# Edits at the interface of a nanobody and a Planctomycetia nucleotidyl transferase domain protein

The target is a polymerase nucleotidyl transferase domain-containing protein from Planctomycetia, with the sequence: MLPQFDENGYLPPGIHRCEVDEIVKRFGTGSPEREVETQELLDFIEWARRAGIRRLVINGSFATGKAAPNDVDIVVLPGADYPRGENACTEEESRWPFLQIVVAVDDDDLQTWALEDFGTDRTQLKKGVVEVSL

The starting binder is a 114-residue nanobody (VHH): QVQLQESGGGLVQAGGSLRLSCAASGSISSFDVVGWYRQAPGKQREFVAISGKHSIEYAGSVKGRFTISRDNAKNTVYLQMNSLEPEDTAVYYCNVLRRLVFYWGQGTQVTVSA

Computed backbone of the complex, before any changes:
């Protein structure tokens, strides 16, 4: 279960693991932006499970108490089964316009993305991020 | 859309060095994962080196001998190969992974003679 937001509307620093249902409860309401973004996020999570993504971390203002974030920042770590080759999927580039997707190469890269690139706001305050159980 | 072209391959004696270059037609950003893979005749394409924003990973067989690097201002990825062995003989492919899509080059041949 995700902890409460602090005085800045942030989760405590760190990676907080949860199920998708908790994402919907905590972040999926409160504005039209969050409703649309959450629907795209749910579609992406379903795709990610089938595609062989191993880890998925949700960051940025979506993972805060901000009423109307403009997008959802996501870091993924592909598993061994993620498709590669000449015909590796090109369709996903435009499928989720509200998702800002970056790819990590290993667990250390993912952790640094989560805790340093996304886990610090513009004023250098630390904040928590959310990992979805896949 | 990224188009990639490798260069710098060739024939070299064991113990020698080569530097491969991979020129991209579009911009390479710090958010892109870049990599090198290789395929020897009759074998599957295998990972050589990949560089994300915060980590670089090497195949065990090349660690300490090969170095991946990139110059995003020049849209170029490099593979420095030192202490080459005949087992390094393969076609080497450059790779960019952007937003879940893999972009591959056409490959450059590296041949290491005994």
């Amino acid at each position: 279960m995700l902890p409460q937001f602090d005085e800045n509307g942030y989760l405590p620093p760190g990676i907080h693991r949860c199920e998708v249902d908790e994402i919907v409860k905590r972040f999926g309401t409160g504005s039209p932006e969050r409703e649309v973004e959450t629907q795209e996020l749910l579609d992406f999570i379903e795709w990610a499970r089938r595609a062989g993504i191993r880890r998925l971390v949700i960051n940025g203002s979506f993972a805060t108490g901000k009423a109307a974030p403009n997008d959802v920042d996501i870091v993924v770590l592909p598993g061994a089964d993620y498709p590669r080759g000449e015909n590796a999927c090109t369709e996903e580039e435009s499928r989720w316009p509200f998702l800002q997707i970056v790819v990590a190469v290993d667990d250390d890269d993912l952790q640094t993305w989560a805790l340093e690139d996304f886990g610090t706001d513009r004023t250098q305050l630390k904040k928590g991020v959310v990992e979805v159980s896949l | 859309q990224v188009q990639l072209q490798e260069s710098g391959g060739g024939l070299v004696q064991a113990g020698g060095s080569l530097r491969l270059s991979c020129a991209a037609s579009g911009s390479i950003s710090s958010f892109d994962v870049v990599g090198w893979y290789r395929q020897a005749p009759g074998k599957q394409r295998e990972f050589v080196a990949i560089s994300g924003k915060h980590s670089i990973e090497y195949a065990g067989s090349v660690k300490g001998r090969f170095t991946i690097s990139r110059d995003n201002a020049k849209n170029t990825v490099y593979l420095q190969m030192n202490s080459l062995e005949p087992e390094d003989t393969a076609v080497y492919y450059c790779n960019v992974l952007r937003r879940l899509v893999f972009y591959w080059g056409q490959g450059t041949q590296v041949t290491v003679s005994a």

Numbering is sequential along each chain and follows no antibody scheme. All structures and outcomes here are computed predictions, unverified by experiment.

The site includes a hydrophobic patch formed by target Phe44 and Trp47 in a helix, Val76, Ile101 and Val103 in strands, and Tyr82 in a loop. The binder's CDR3 places Leu100 against this patch. Its CDR1 lies across target Val102, Val103 and Val105, while CDR2 meets an acidic surface made of target Asp106, Asp109 and Asp117, together with Trp113. Each candidate is built on, and compared with, the best design so far, called the baseline.

## S55D/L100P

In silico, S55D/L100P should sharply lower affinity for the target, so the baseline stands. Binder Ser55 in CDR2 hydrogen-bonds to target Asp106, while Leu100 covers the hydrophobic patch and bonds through its backbone to target Tyr82. The candidate has no reliable bound structure. Aspartate could repel Asp106, and proline could distort CDR3 and cover less of the patch, but the two effects cannot be separated.

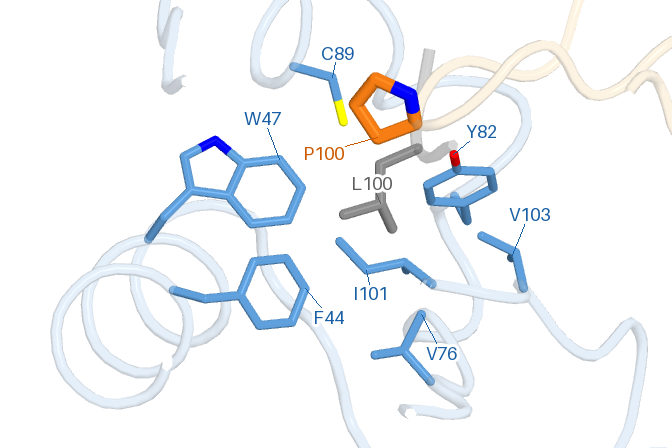
L100P is shown with the old side chain in gray, the new one in orange, and target residues including Phe44, Trp47 and Tyr82 in blue. Throughout, dashed lines are the polar contacts of just the one model drawn; the discussion ignores those that don't recur across predictions.

## S51D/V101A

Should S51D/V101A be adopted, the target is expected to be held far more weakly, and the pair is dropped. Both binder residues are marginal to the interface: Ser51 in CDR2 grazes target Val105, and Val101 in CDR3 brushes target Cys89 and Glu93. Such light contacts do not explain why the candidate cannot be placed with confidence. Either edit might disturb the shape of its loop.

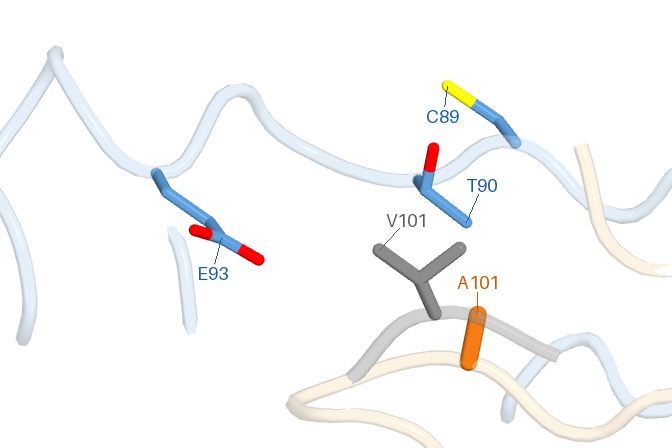
V101A is shown beside target Cys89, Thr90 and Glu93.

## G52E

For G52E, predicted binding is greatly weakened relative to the baseline, which is retained. Binder Gly52 in CDR2 lies just within reach of target Val105 and Asp109, and its replacement leaves no dependable pose. Glutamate probably brings bulk where there is little room and negative charge near Asp109. The loop may also need glycine's backbone freedom.

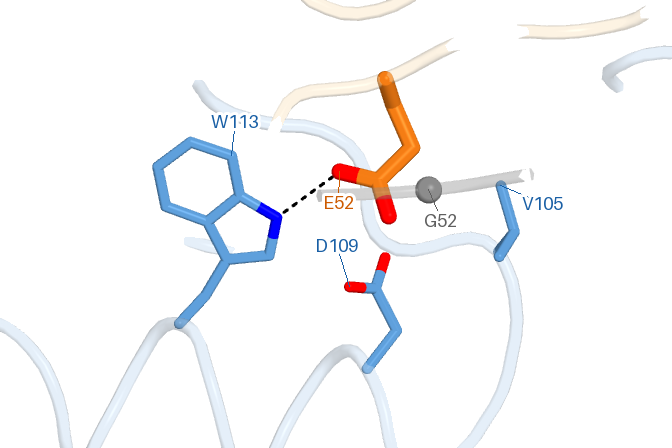
G52E is shown with target Val105, Asp109 and Trp113.

## V33L/H54W

The predicted outcome of V33L/H54W is a large loss of affinity, and neither edit is kept. Binder Val33 in CDR1 rests on target Val103 and Val105. His54 in CDR2 nestles among target Asp109, Thr112 and Trp113, hydrogen-bonding to Asp117 and, through its backbone, to Asp109. The candidate's placement is uncertain. Tryptophan may be too large to reproduce the histidine's polar fit, although the longer leucine could also contribute.

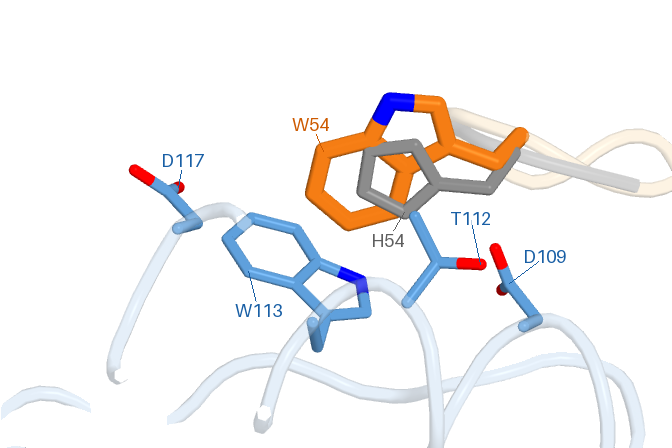
H54W is shown among target Asp109, Thr112, Trp113 and Asp117.

## L97Q/V101P

By computation, L97Q/V101P should lower affinity considerably, leaving the baseline in place. In CDR3, binder Leu97 leans on target Val103, whereas Val101 hardly engages the target. No convincing complex emerges. Glutamine may give up a nonpolar contact without compensation, or proline may bend the backbone next to binder Leu100.

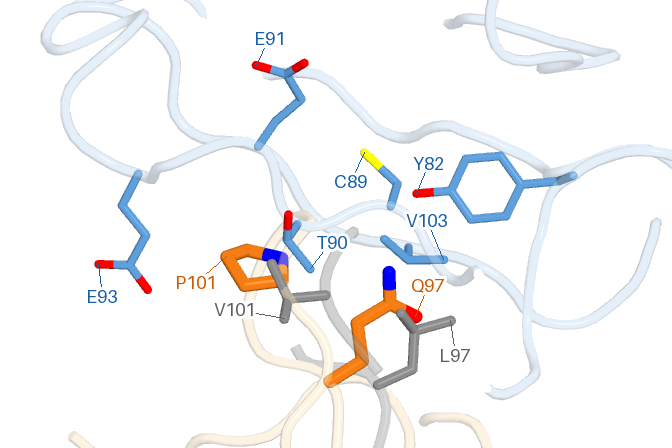
V101P and L97Q are shown with target residues including Tyr82, Cys89, Glu93 and Val103.

## L100F

With L100F, the target is expected to be held more weakly, and the edit is set aside. The phenylalanine still meets target Phe44, Trp47 and Ile101 and adds Cys89, but it loses the leucine's contacts with Val76, Tyr82 and Val103, including the backbone hydrogen bond. Binder Glu57 no longer lies near the like-charged target Asp106, yet that relief apparently does not offset the poorer coverage of the patch.

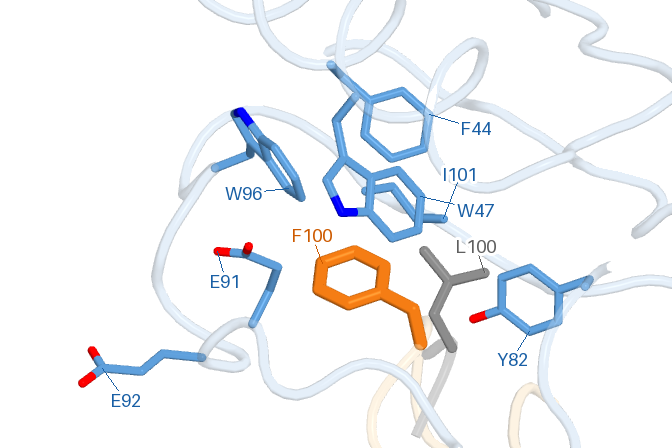
L100F is shown with target residues including Phe44, Trp47, Tyr82 and Ile101.

## S51N/V101I

For S51N/V101I, modelled binding is much weaker than that of the baseline, and both edits are discarded. These are mild substitutions at binder positions that only skim the target, at Val105 for Ser51 and at Cys89 and Glu93 for Val101. Even so, the candidate has no trustworthy pose, and the contacts offer no explanation. Because both positions again change together, either could be the sensitive one.

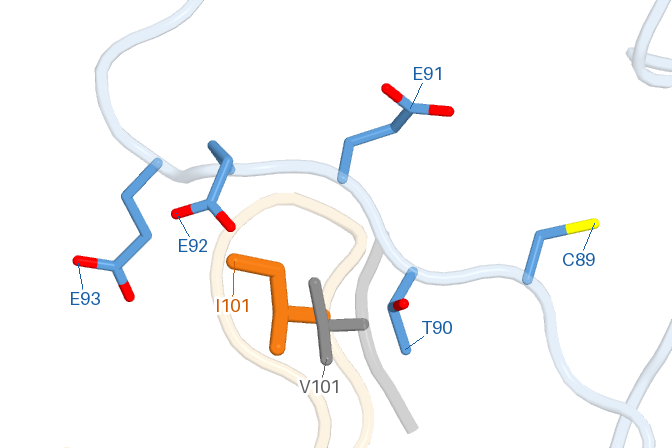
V101I is shown alongside target Cys89 through Glu93.

## L97E/L100F

The predicted outcome of L97E/L100F is a gain of affinity, and this candidate becomes the baseline. Binder position 97 exchanges its contact with target Val103 for a hydrogen bond to Tyr82. Phe100 now reaches target Phe44, Trp47, Val76, Tyr82, Trp96, Ile101 and Val103. Elsewhere, binder Asp32 gains contact with target Val102 and a hydrogen bond to the Val103 backbone, binder Phe102 reaches target Gly85, and binder Phe31 leaves target Trp113.

Since L100F alone fares worse, L97E makes the difference when phenylalanine is present. Its bond to Tyr82 plausibly positions CDR3 so that the ring can cover the patch.

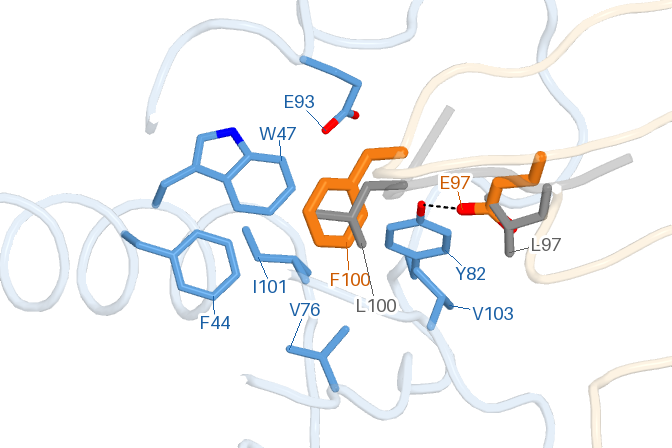
L100F and L97E are shown with target residues including Phe44, Trp47, Tyr82 and Val103.

## H54S/F100Y

In silico, H54S/F100Y should markedly lower affinity, and the pair is not carried forward. The complex cannot be modelled with confidence. Serine is probably too short to replace binder His54 against target Trp113 and Asp117, while tyrosine brings a hydroxyl to the hydrophobic patch occupied by Phe100. Either could account for the result.

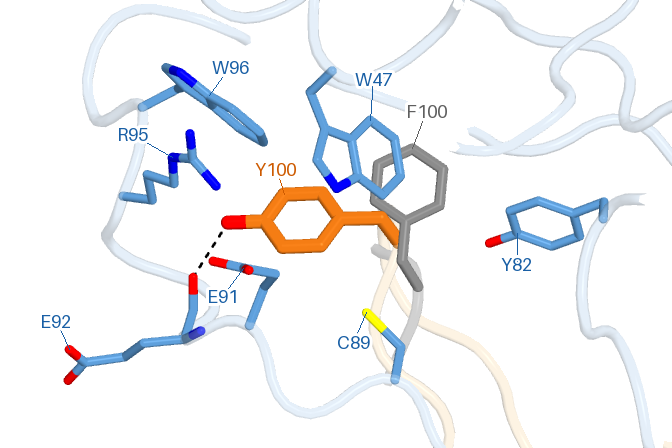
F100Y is shown with target residues including Trp47, Tyr82, Glu92 and Trp96.

## E57V/F102Q

Should E57V/F102Q be adopted, the target is predicted to be held more tightly, and both edits enter the baseline. Binder Glu57 in CDR2 only grazes target Val105, whereas valine sits against Val105 and Asp106 and removes a negative charge near an acidic surface. In CDR3, Phe102 lies on target Tyr82, Arg84 and Gly85. Glutamine instead follows Gly85, Glu86 and Asn87, with its backbone hydrogen-bonded to Asn87. A polar side chain may suit this loop, but the credit cannot be divided between the edits.

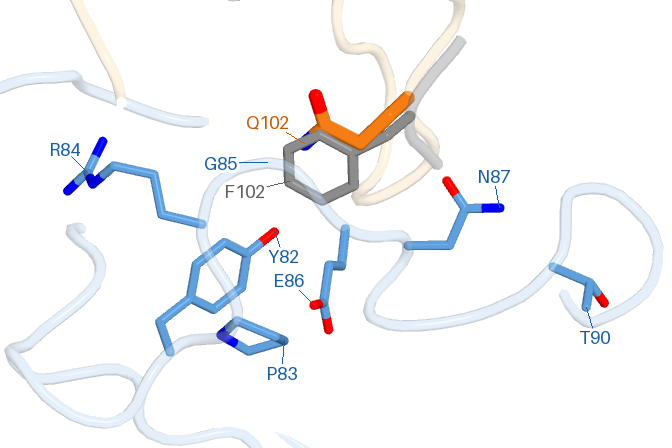
F102Q is shown beside target Tyr82 through Asn87 and Thr90.

## F31K

For F31K, predicted binding is improved relative to the baseline, and the edit is carried forward. By this stage, binder Phe31 in CDR1 has no persistent contact, while lysine lies against target Val102. Binder Glu97 also gains packing with target Tyr82, although binder Asp32 loses its hold on target Val102 and Val103. Lysine's aliphatic stem can meet a valine while its tip stays solvated, and its positive charge may complement this acidic target, though it forms no salt bridge.

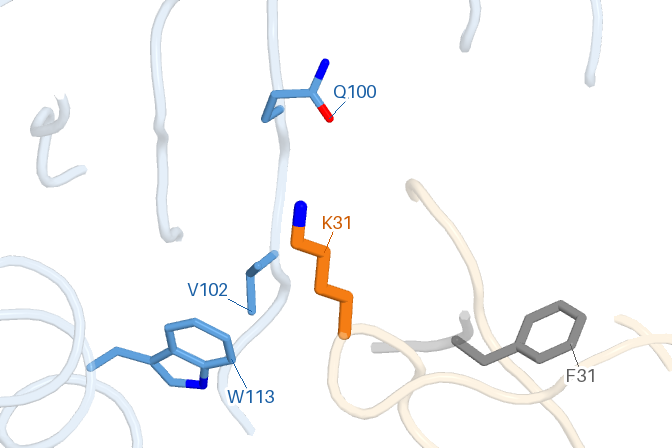
F31K is shown with target Gln100, Val102 and Trp113, with the old binder laid onto the new pose.

## Y103S

The predicted outcome of Y103S is essentially no change in affinity, and the baseline keeps its tyrosine. Binder Tyr103 in CDR3 now touches and hydrogen-bonds to target Glu91, whereas serine makes no lasting contact. Binder Ile50 meanwhile gains contact with target Arg84. The tyrosine's bond may be worth little in competition with water, or the new contact may compensate.

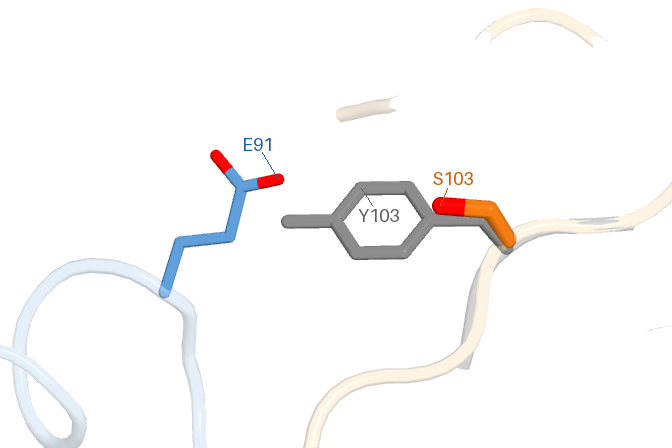
Y103S is shown next to target Glu91.

## R99M/F100Y

By computation, R99M/F100Y should lower affinity, and the candidate is set aside. Binder Arg99 in CDR3 hydrogen-bonds to the backbone of target Ser94, Trp96 and Leu99, while methionine merely rests on Ile101. Tyr100 keeps target Trp47, Trp96 and Ile101 but leaves the rest of the patch for Glu91 and Glu92, bonding to the Glu92 backbone. Binder Glu97 gains a salt bridge with target Arg84, but binder Tyr37 and Gln102 lose target Gly85. Both the missing arginine bonds and the displaced ring are plausible causes.

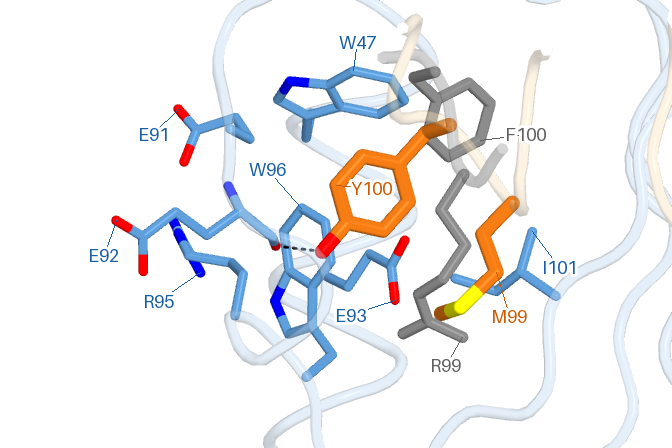
F100Y and R99M are shown with target residues including Trp47, Glu92, Trp96 and Ile101.

## F100L

With F100L, the target is expected to be held about as tightly, and the baseline is unchanged. Leucine preserves contact with target Phe44, Trp47, Cys89, Trp96, Ile101 and Val103, while giving up Val76, Tyr82 and a backbone hydrogen bond with Ala88. Binder Glu97 and Arg99 gain packing with target Val103 and Ile101, respectively. Covering the centre of the patch thus appears to matter more than having an aromatic ring.

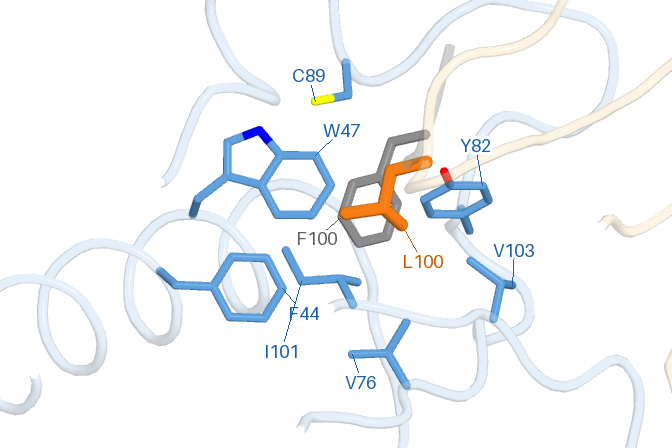
F100L is shown with target residues including Phe44, Trp47, Ile101 and Val103.

## V33I/F100W

For V33I/F100W, modelled binding is weakened relative to the baseline, and neither edit is retained. Binder Ile33 meets target Val103 and Val105, as valine does. Trp100, however, loses target Phe44, Val76, Tyr82 and Val103, and turns toward Glu93 and the Glu92 backbone. Binder Glu97 also trades its hydrogen bond to target Tyr82 for a salt bridge with Arg84. The contacts point to the bulky tryptophan, although this pair does not isolate it.

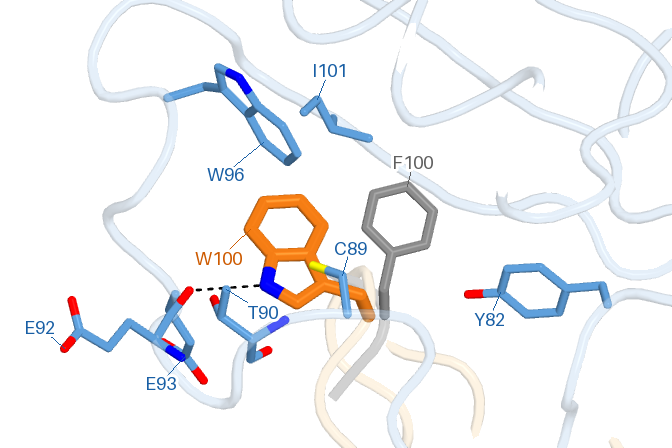
F100W is shown with target residues including Tyr82, Glu92, Glu93 and Trp96.

## K53R/F100L

The predicted outcome of K53R/F100L is little or no change in affinity, so the baseline stands. Like lysine, arginine at binder position 53 in CDR2 lies on target Trp113 and forms a salt bridge with Asp117, against which it also packs. Leu100 again holds the centre of the hydrophobic patch. Since F100L alone is also about neutral, the two basic side chains seem interchangeable.

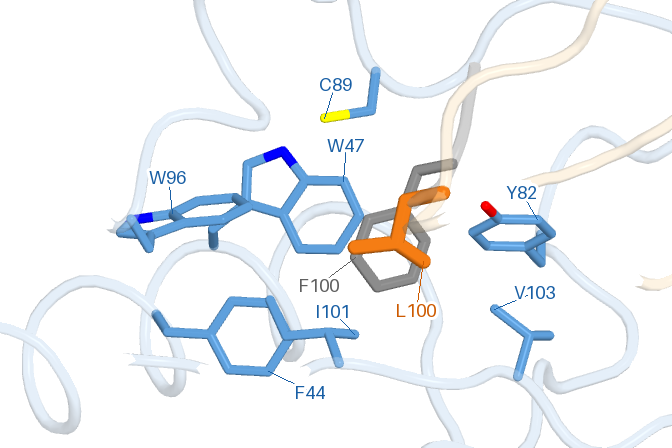
F100L is shown with target residues including Phe44, Trp47, Cys89 and Ile101.

## F100W

In silico, F100W should lower affinity for the target, and phenylalanine is kept. The indole retains target Trp47, Trp96 and Ile101 but leaves Phe44, Val76, Tyr82, Cys89 and Val103. It lies along target Glu91 to Glu93, hydrogen-bonding to the backbone of Glu91 and Glu92, while binder Arg99 loses its bond to target Ser94. Tryptophan seems too large for the patch, which could also suffice to explain the outcome of V33I/F100W.

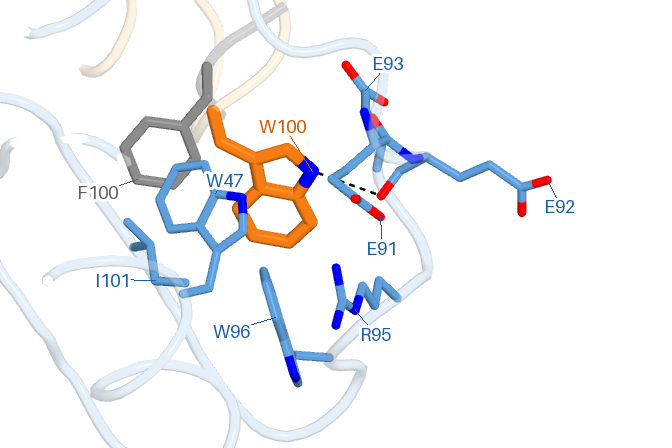
F100W is shown with target residues including Trp47, Glu91, Glu92 and Trp96.

## The resulting design: F31K/E57V/L97E/L100F/F102Q

The best design overall, predicted to bind far better than the starting nanobody and with a confidently modelled interface, is: QVQLQESGGGLVQAGGSLRLSCAASGSISSKDVVGWYRQAPGKQREFVAISGKHSIVYAGSVKGRFTISRDNAKNTVYLQMNSLEPEDTAVYYCNVERRFVQYWGQGTQVTVSA

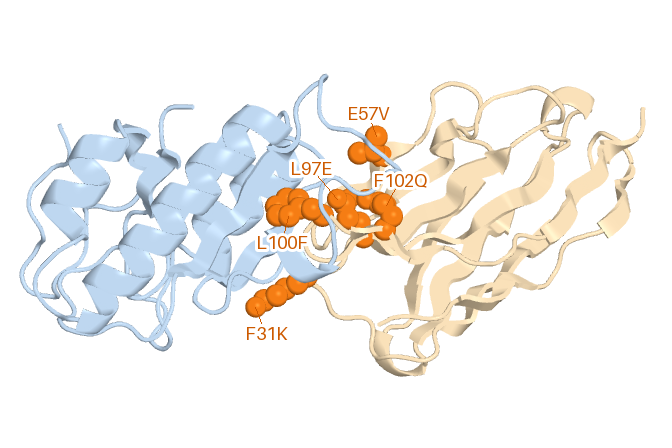
The whole final complex is shown with the target in pale blue, the binder in pale orange and the side chains that differ from the start as orange spheres.

The predictions favor a CDR3 that places phenylalanine or leucine at position 100 against target Phe44, Trp47, Ile101 and Val103. Phenylalanine does well only in the company of binder Glu97, which hydrogen-bonds to target Tyr82. In the favored design, binder Arg99 bonds to the target backbone, while Gln102 and the framework residues Tyr37 and Trp104 meet the target loop around Gly85. Binder Tyr103 appears dispensable.

In CDR2, the favored arrangement has glycine at 52, lysine or arginine at 53 facing target Asp117, and His54 and Ser55 hydrogen-bonding to the acidic surface. Aliphatic side chains at binder positions 33, 50 and 57 surround target Val105, and lysine is preferred to phenylalanine at position 31 in CDR1.

The predictions argue most directly against glutamate at binder position 52 and tryptophan at 100. Proline or tyrosine at 100, aspartate at 55, and replacements of binder Ser51, His54, Arg99 or Val101 also warrant caution, although that evidence comes only from paired edits.